The binder covers a largely hydrophobic stretch of helical surface, and an adjoining loop, on the small subunit of exodeoxyribonuclease VII from Alphaproteobacteria. It is a 92-residue minibinder whose third helix makes nearly all the contacts.

Target sequence: MNTSVMIKGANEPAPAKFADAYAELQAIAAKLKPEQGQIPDVDAIEPLVRRANVLAAHCQERIESVRKLIGEQALS

Starting binder: SSPRSRRIFDTLMGKLGELYALLEEVDNTDASIKELEEAVSESEALAEEVKKVLADPGALSASEALILAFDHPAFGVKLSMVTIKLEVKKHQ

The predicted pose of the binder on its target:
Amino acid sequence: MNTSVMIKGANEPAPAKFADAYAELQAIAAKLKPEQGQIPDVDAIEPLVRRANVLAAHCQERIESVRKLIGEQALS
Amino acid sequence: SSPRSRRIFDTLMGKLGELYALLEEVDNTDASIKELEEAVSESEALAEEVKKVLADPGALSASEALILAFDHPAFGVKLSMVTIKLEVKKHQ
């Protein structure tokens, strides 16, 4: 159901909004899953994996940053 | 929070921790396709269950929902990366 999400190149910055970066990461995972036996060419796999690493790093940084702020404000 | 909401929350948090650790393990080792498939399948089921609970406004207290809402996408990012590893490995 995420077929409308555009996957960008690995050399582009991750989307600033977490929701956009996460949706793009999920679209990459879905694209690599073959439907009815189709799988991407080997030449197409590497850029997808490189993009996924960029997106995941951004998502993880955003999540950790928010966890830190909430923990500091709620308990400190 | 009610005893019911606390039970739901504790159950989901326990499952998230357990499967996150499994995803970390299969991601950091030379796991077989079968091991990756099992980890992804169980994790997909849990991610969907968490999504449904977060979408139900009466299921959890506000504080429980906030905590789960932050852990849910962290789990989802890890699951996405392990899914990618699985699909790449199946191609080889």
């Amino acid at each position: 159901m995420n077929t409308s999400v555009m996957i960008k190149g690995a050399n582009e910055p991750a989307p600033a909004k977490f929701a956009d970066a996460y949706a793009e990461l999920q679209a990459i995972a879905a694209k690599l899953k073959p439907e009815q036996g189709q799988i991407p060419d080997v030449d197409a796999i590497e850029p997808l994996v490189r993009r996924a690493n960029v997106l995941a790093a951004h998502c993880q940084e955003r999540i950790e940053s928010v966890r830190k702020l909430i923990g500091e404000q709620a308990l400190s | 929070s009610s005893p019911r909401s606390r039970r739901i929350f504790d159950t989901l948090m326990g499952k998230l921790g357990e499967l996150y650790a499994l995803l970390e393990e299969v991601d950091n080792t030379d796991a077989s396709i079968k091991e990756l498939e099992e980890a992804v399948s169980e994790s997909e089921a849990l991610a969907e269950e968490v999504k449904k609970v977060l979408a139900d406004p009466g299921a959890l207290s506000a504080s429980e929902a906030l905590i789960l809402a932050f852990d849910h996408p962290a789990f989802g990012v890890k699951l996405s990366m392990v899914t990618i590893k699985l699909e790449v490995k199946k191609h080889q």

All structures and binding effects here are computed, not measured. Each candidate makes one mutation in the reference, which is the best binder so far and initially the starting design.

G76M replaces a third-helix glycine that only grazes target Y22. The mutation is predicted to be deleterious. Methionine does rest against Y22, but binder T83 loses target A29, so the added bulk may disturb how the helix sits.

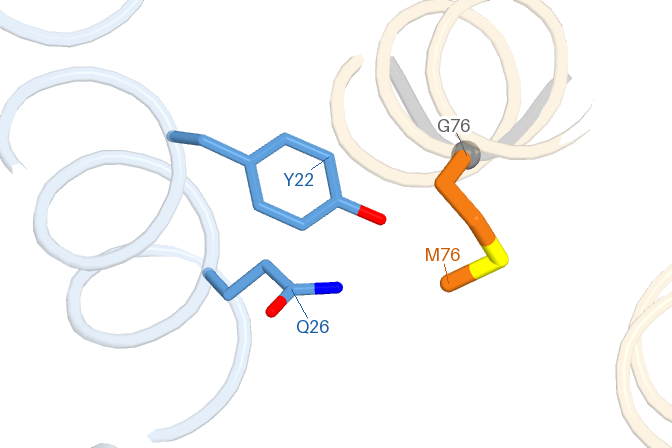
G76M, with the old residue in gray, the new one in orange, and target Y22 and Q26 in blue. The close-ups each come from a single predicted structure, whose polar contacts are dashed; only those that persist from model to model count as bonds in the text.

I84Q puts an amide where isoleucine nestles among target I28, A29 and L32. This candidate is a far poorer predicted binder. It cannot be placed reliably on the target, plausibly because this nonpolar patch offers little to a polar group.

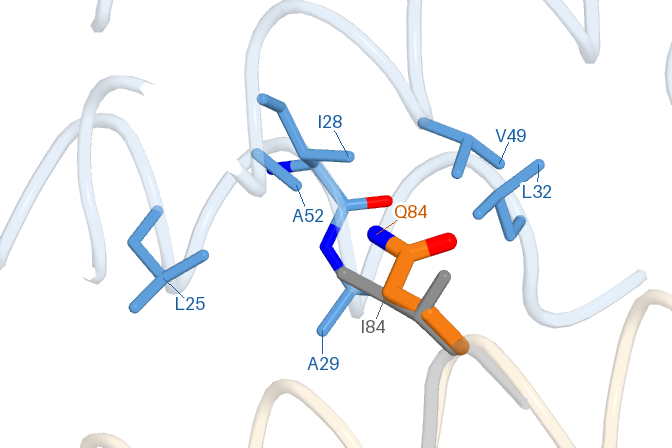
I84Q laid onto the reference pose, near target I28, A29 and L32.

I84L offers the same patch an isomer of the original residue. It is expected to reduce affinity sharply. Again no trustworthy binding mode emerges. Since leucine is similarly hydrophobic, the site probably depends on isoleucine's shape, with its branch close to the backbone.

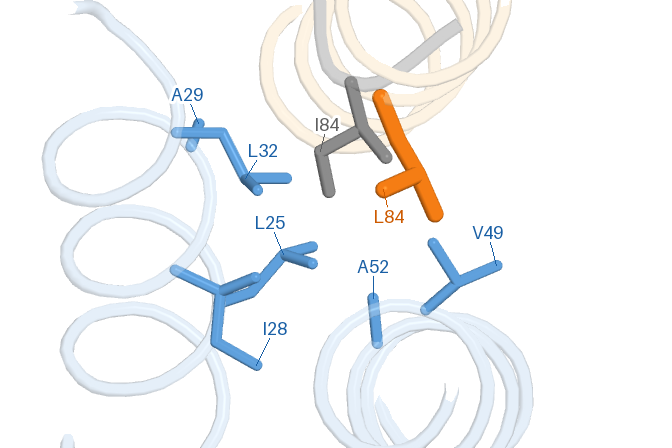
I84L superimposed on the reference pose, with target I28, A29 and L32.

On the second helix, E44R reverses the charge of a residue salt-bridged to target K33. The candidate is inferior by the score. Arginine stays near the lysine, presumably turning attraction into repulsion.

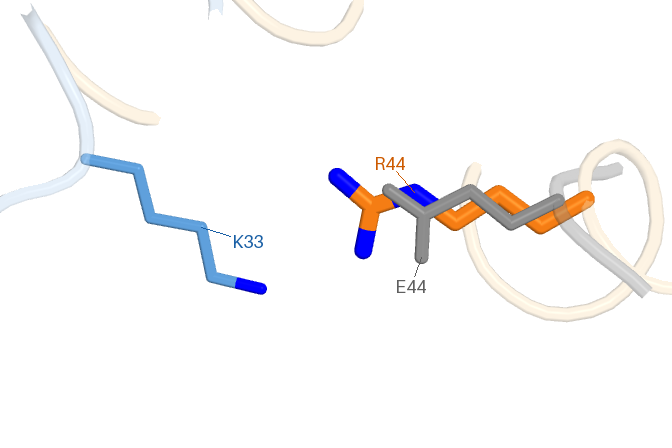
E44R beside target K33.

Back on the third helix, S80G removes a small side chain lying against target L25. This is predicted to be damaging. The resulting pose is uncertain, but glycine may both give up that contact and loosen the helix.

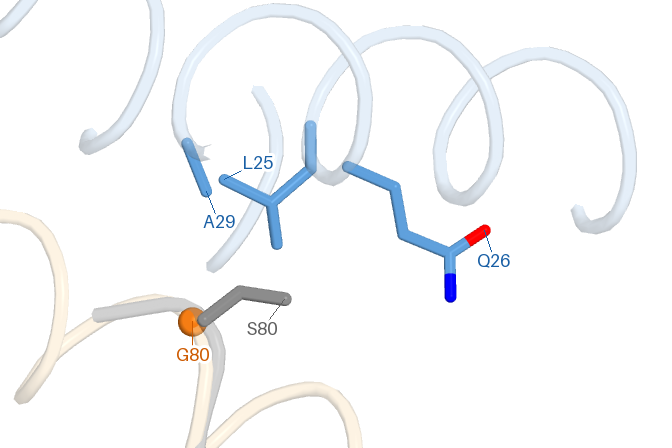
S80G overlaid on the reference pose, with target L25, Q26 and A29.

P73L exchanges a proline that touches target F18 for leucine. The change is predicted to be neutral, and is not kept. Leucine reaches target Y22 as well as F18, yet the extra contact brings no evident gain.

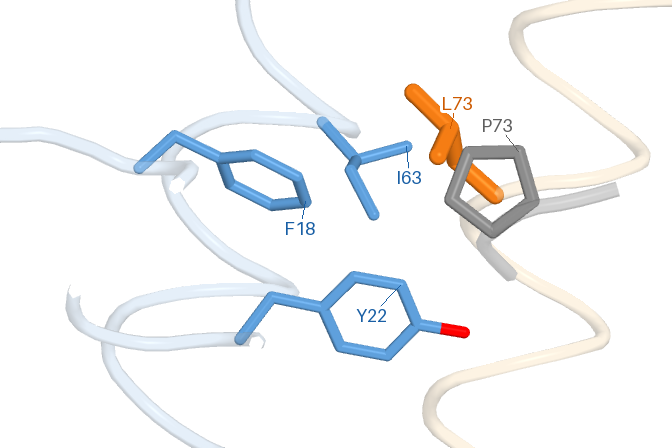
P73L with target F18, Y22 and I63.

E87Y substitutes an aromatic ring for a glutamate lying against target L32 and K33. It is expected to enhance affinity greatly, and this candidate becomes the reference. Tyrosine keeps both neighbors and adds target A29 and P34, while binder L66 picks up target I70. The broad ring probably covers the junction of helix and loop well enough to outweigh the loss of binder E44's salt bridge.

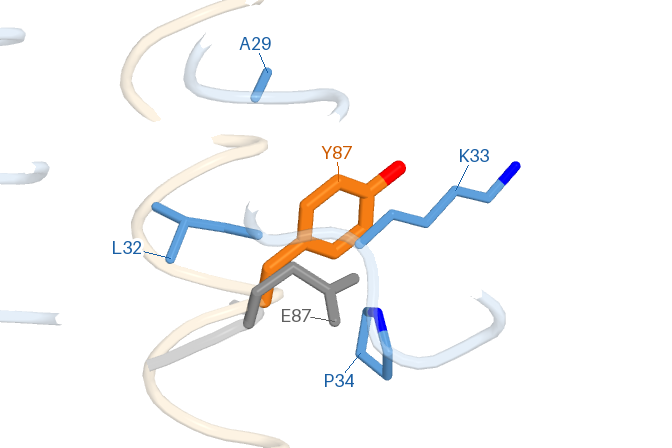
E87Y against target A29, L32, K33 and P34.

Y87R trades that ring, which spans target A29 to P34, for a long cationic chain. The candidate is far inferior by the score. The binder shifts, bringing the arginine against target I70 and near the like charge of target R67, which suggests that it cannot hold the ring's former site.

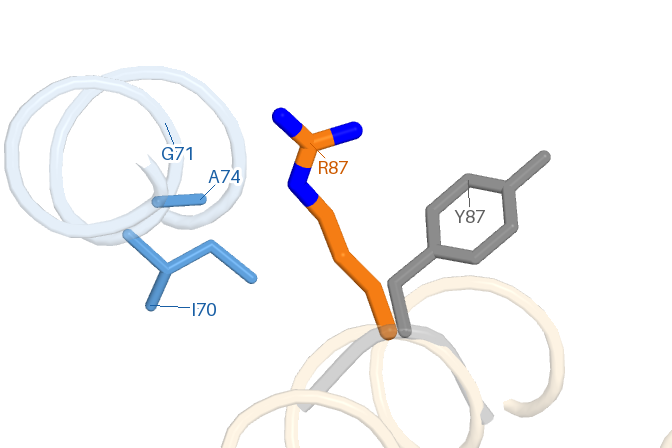
Y87R near target I70, G71 and A74, with the old binder laid onto the new pose.

V77A trims a valine surrounded by target F18, Y22, A56, C59 and Q60. The mutation is predicted to be strongly deleterious. Alanine only brushes target Y22, L25 and C59, likely leaving a cavity between the target's helices.

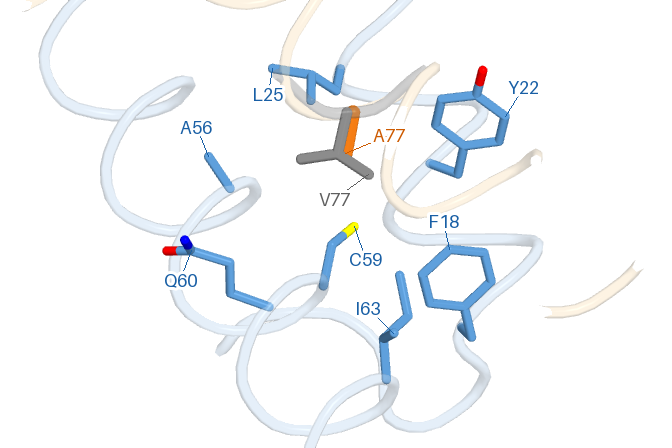
V77A among target F18, Y22, L25, A56, C59 and Q60.

Near the binder's C-terminus, H91N alters a histidine that hydrogen-bonds to the backbone of target L32 and touches target P34 and I45. It is predicted to be tolerated, leaving the reference unchanged. Asparagine preserves the hydrogen bond and leans on target P40 instead, apparently an even trade.

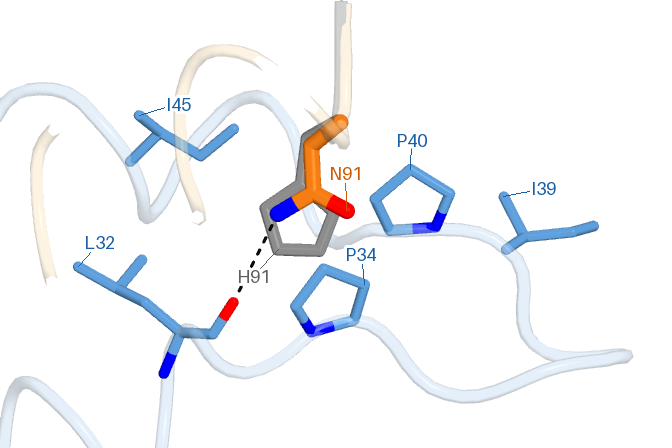
H91N with target L32, P34, P40 and I45.

I84Y introduces a ring where isoleucine now contacts target A29 and L32. A large reduction in affinity is expected. No dependable pose is found, and tyrosine is probably too bulky for a site that also disfavors leucine and glutamine.

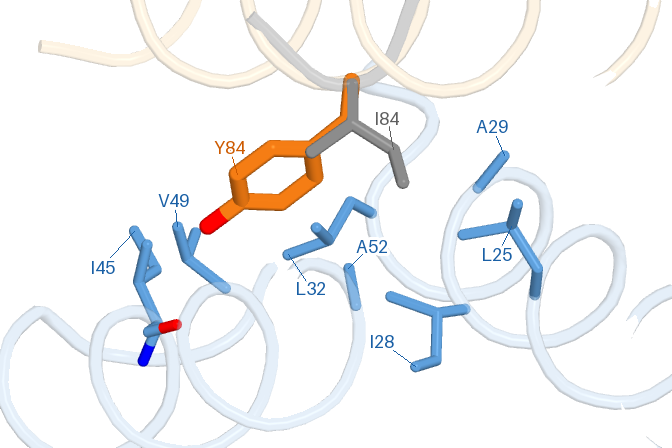
I84Y placed on the reference pose, among target L25, A29, L32 and V49.

A74P changes an alanine resting on target I63. The result is a much poorer predicted binder. Proline still touches I63, but binder L66 loses target I70 and binder V77 loses target Q60. A second proline directly after binder P73 may distort the helix.

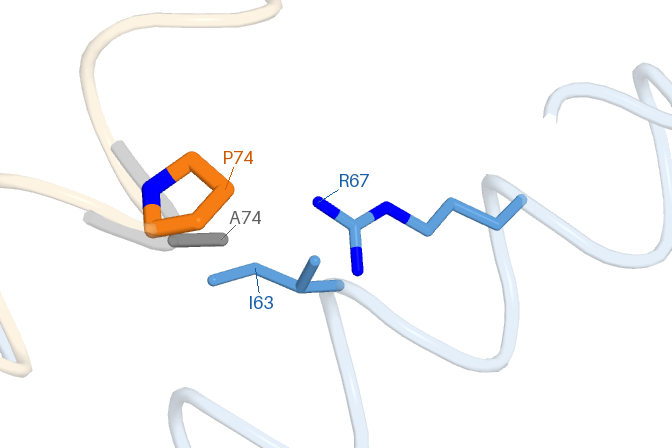
A74P next to target I63 and R67.

H91L puts a nonpolar side chain in place of the histidine bonded to the target's L32 backbone. The effect is predicted to be neutral, so histidine stays. Leucine contacts target L32, P34, P40 and I45, and this packing may make up for the missing hydrogen bond.

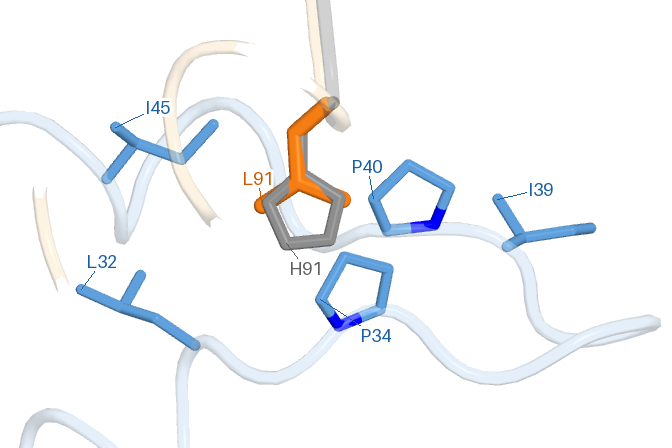
H91L amid target L32, P34, P40 and I45.

K90E flips the charge of a lysine that leans on target P34. The candidate is level with the reference by the score and is set aside. Glutamate makes the same contact, so charge seems to matter little here.

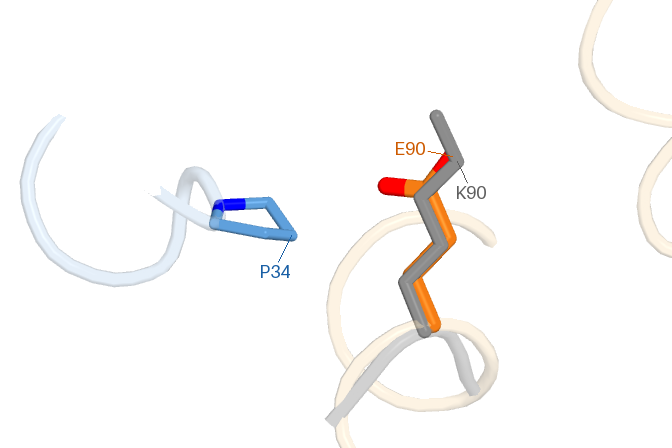
K90E alongside target P34.

Y87K places lysine where tyrosine covers target A29, L32, K33 and P34. This is predicted to be severely damaging. Lysine hydrogen-bonds to the A29 backbone and touches L32, which apparently cannot replace the ring's coverage of the loop.

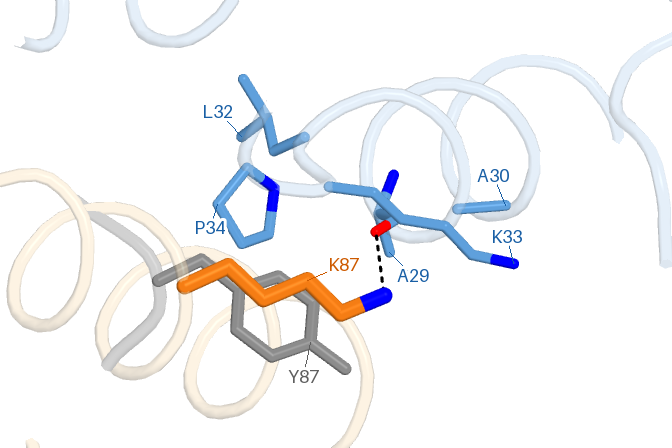
Y87K facing target A29, L32, K33 and P34.

P73D turns the proline beside target F18 into aspartate. The mutation is predicted to be beneficial and joins E87Y in the reference. Aspartate touches the same F18, so the contacts do not explain the gain. Removing proline seems insufficient by itself, since leucine here is neutral.

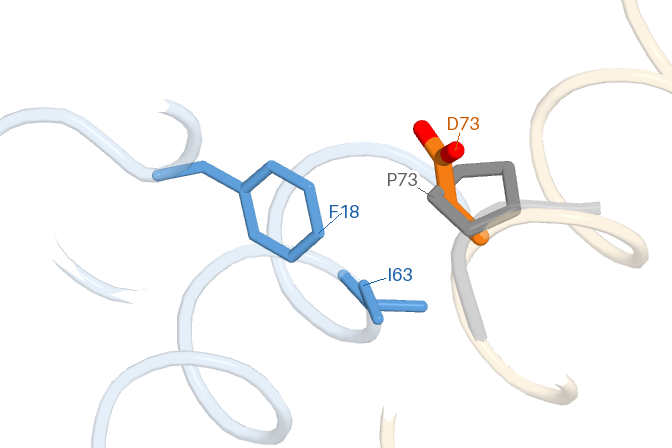
P73D near target F18 and I63.

F70V shrinks a phenylalanine lying on target V66 and I70. This candidate is a better predicted binder and takes over as the reference. Valine sits against target R67 instead. A smaller residue may let this part of the helix settle more easily, though the contacts leave the reason unclear.

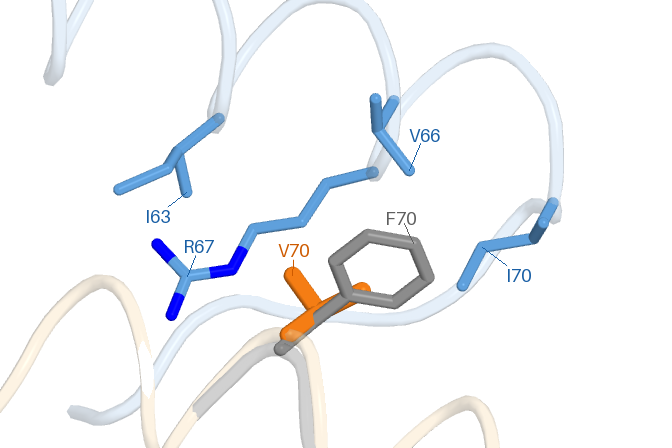
F70V with target I63, V66, R67 and I70.

Y87I swaps the ring over target A29, L32, K33 and P34 for a branched aliphatic group. It is expected to reduce affinity substantially. Isoleucine reaches only L32 and K33, while binder K90 loses P34 and binder H91 loses its hydrogen bond. Hydrophobicity without the ring's reach appears to be inadequate.

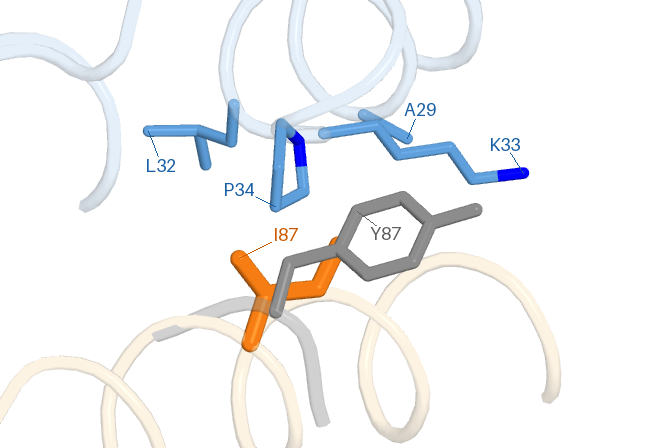
Y87I beside target A29, L32, K33 and P34.

The best design overall carries E87Y, P73D and F70V. It is a far better predicted binder than the start, with a confidently modelled interface.

Final binder: SSPRSRRIFDTLMGKLGELYALLEEVDNTDASIKELEEAVSESEALAEEVKKVLADPGALSASEALILAVDHDAFGVKLSMVTIKLYVKKHQ

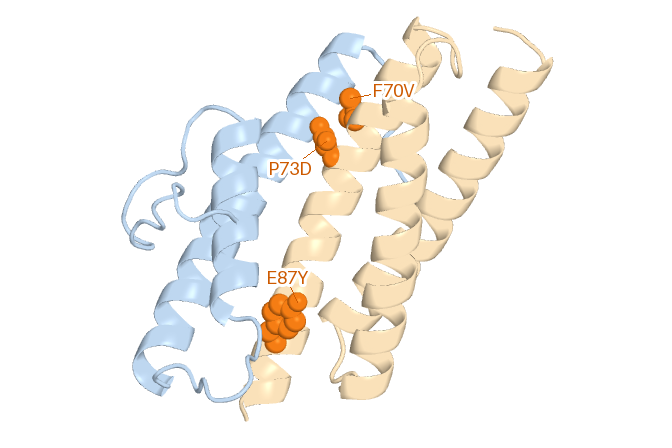
The final complex, with the target pale blue, the binder pale orange, and the side chains from F70V, P73D and E87Y as orange spheres.

The predictions favor a binder helix with closely fitted side chains at three positions: valine at 77 among target F18, Y22, A56 and C59, isoleucine at 84 against target A29 and L32, and tyrosine at 87 reaching over the target loop to P34. Around these, they prefer glycine to methionine at binder position 76, serine to glycine at 80, valine to phenylalanine at 70, and aspartate to proline or leucine at 73. Binder M81 and V88 add packing and D71 forms a salt bridge with target R67, although their importance is untested. Binder positions 90 and 91 look permissive.

The computed results argue against shrinking binder residue 77, changing the shape or polarity of 84, replacing the ring at 87 with a charged or aliphatic chain, and putting proline at 74. In the starting design they also disfavor a positive charge at 44, next to target K33.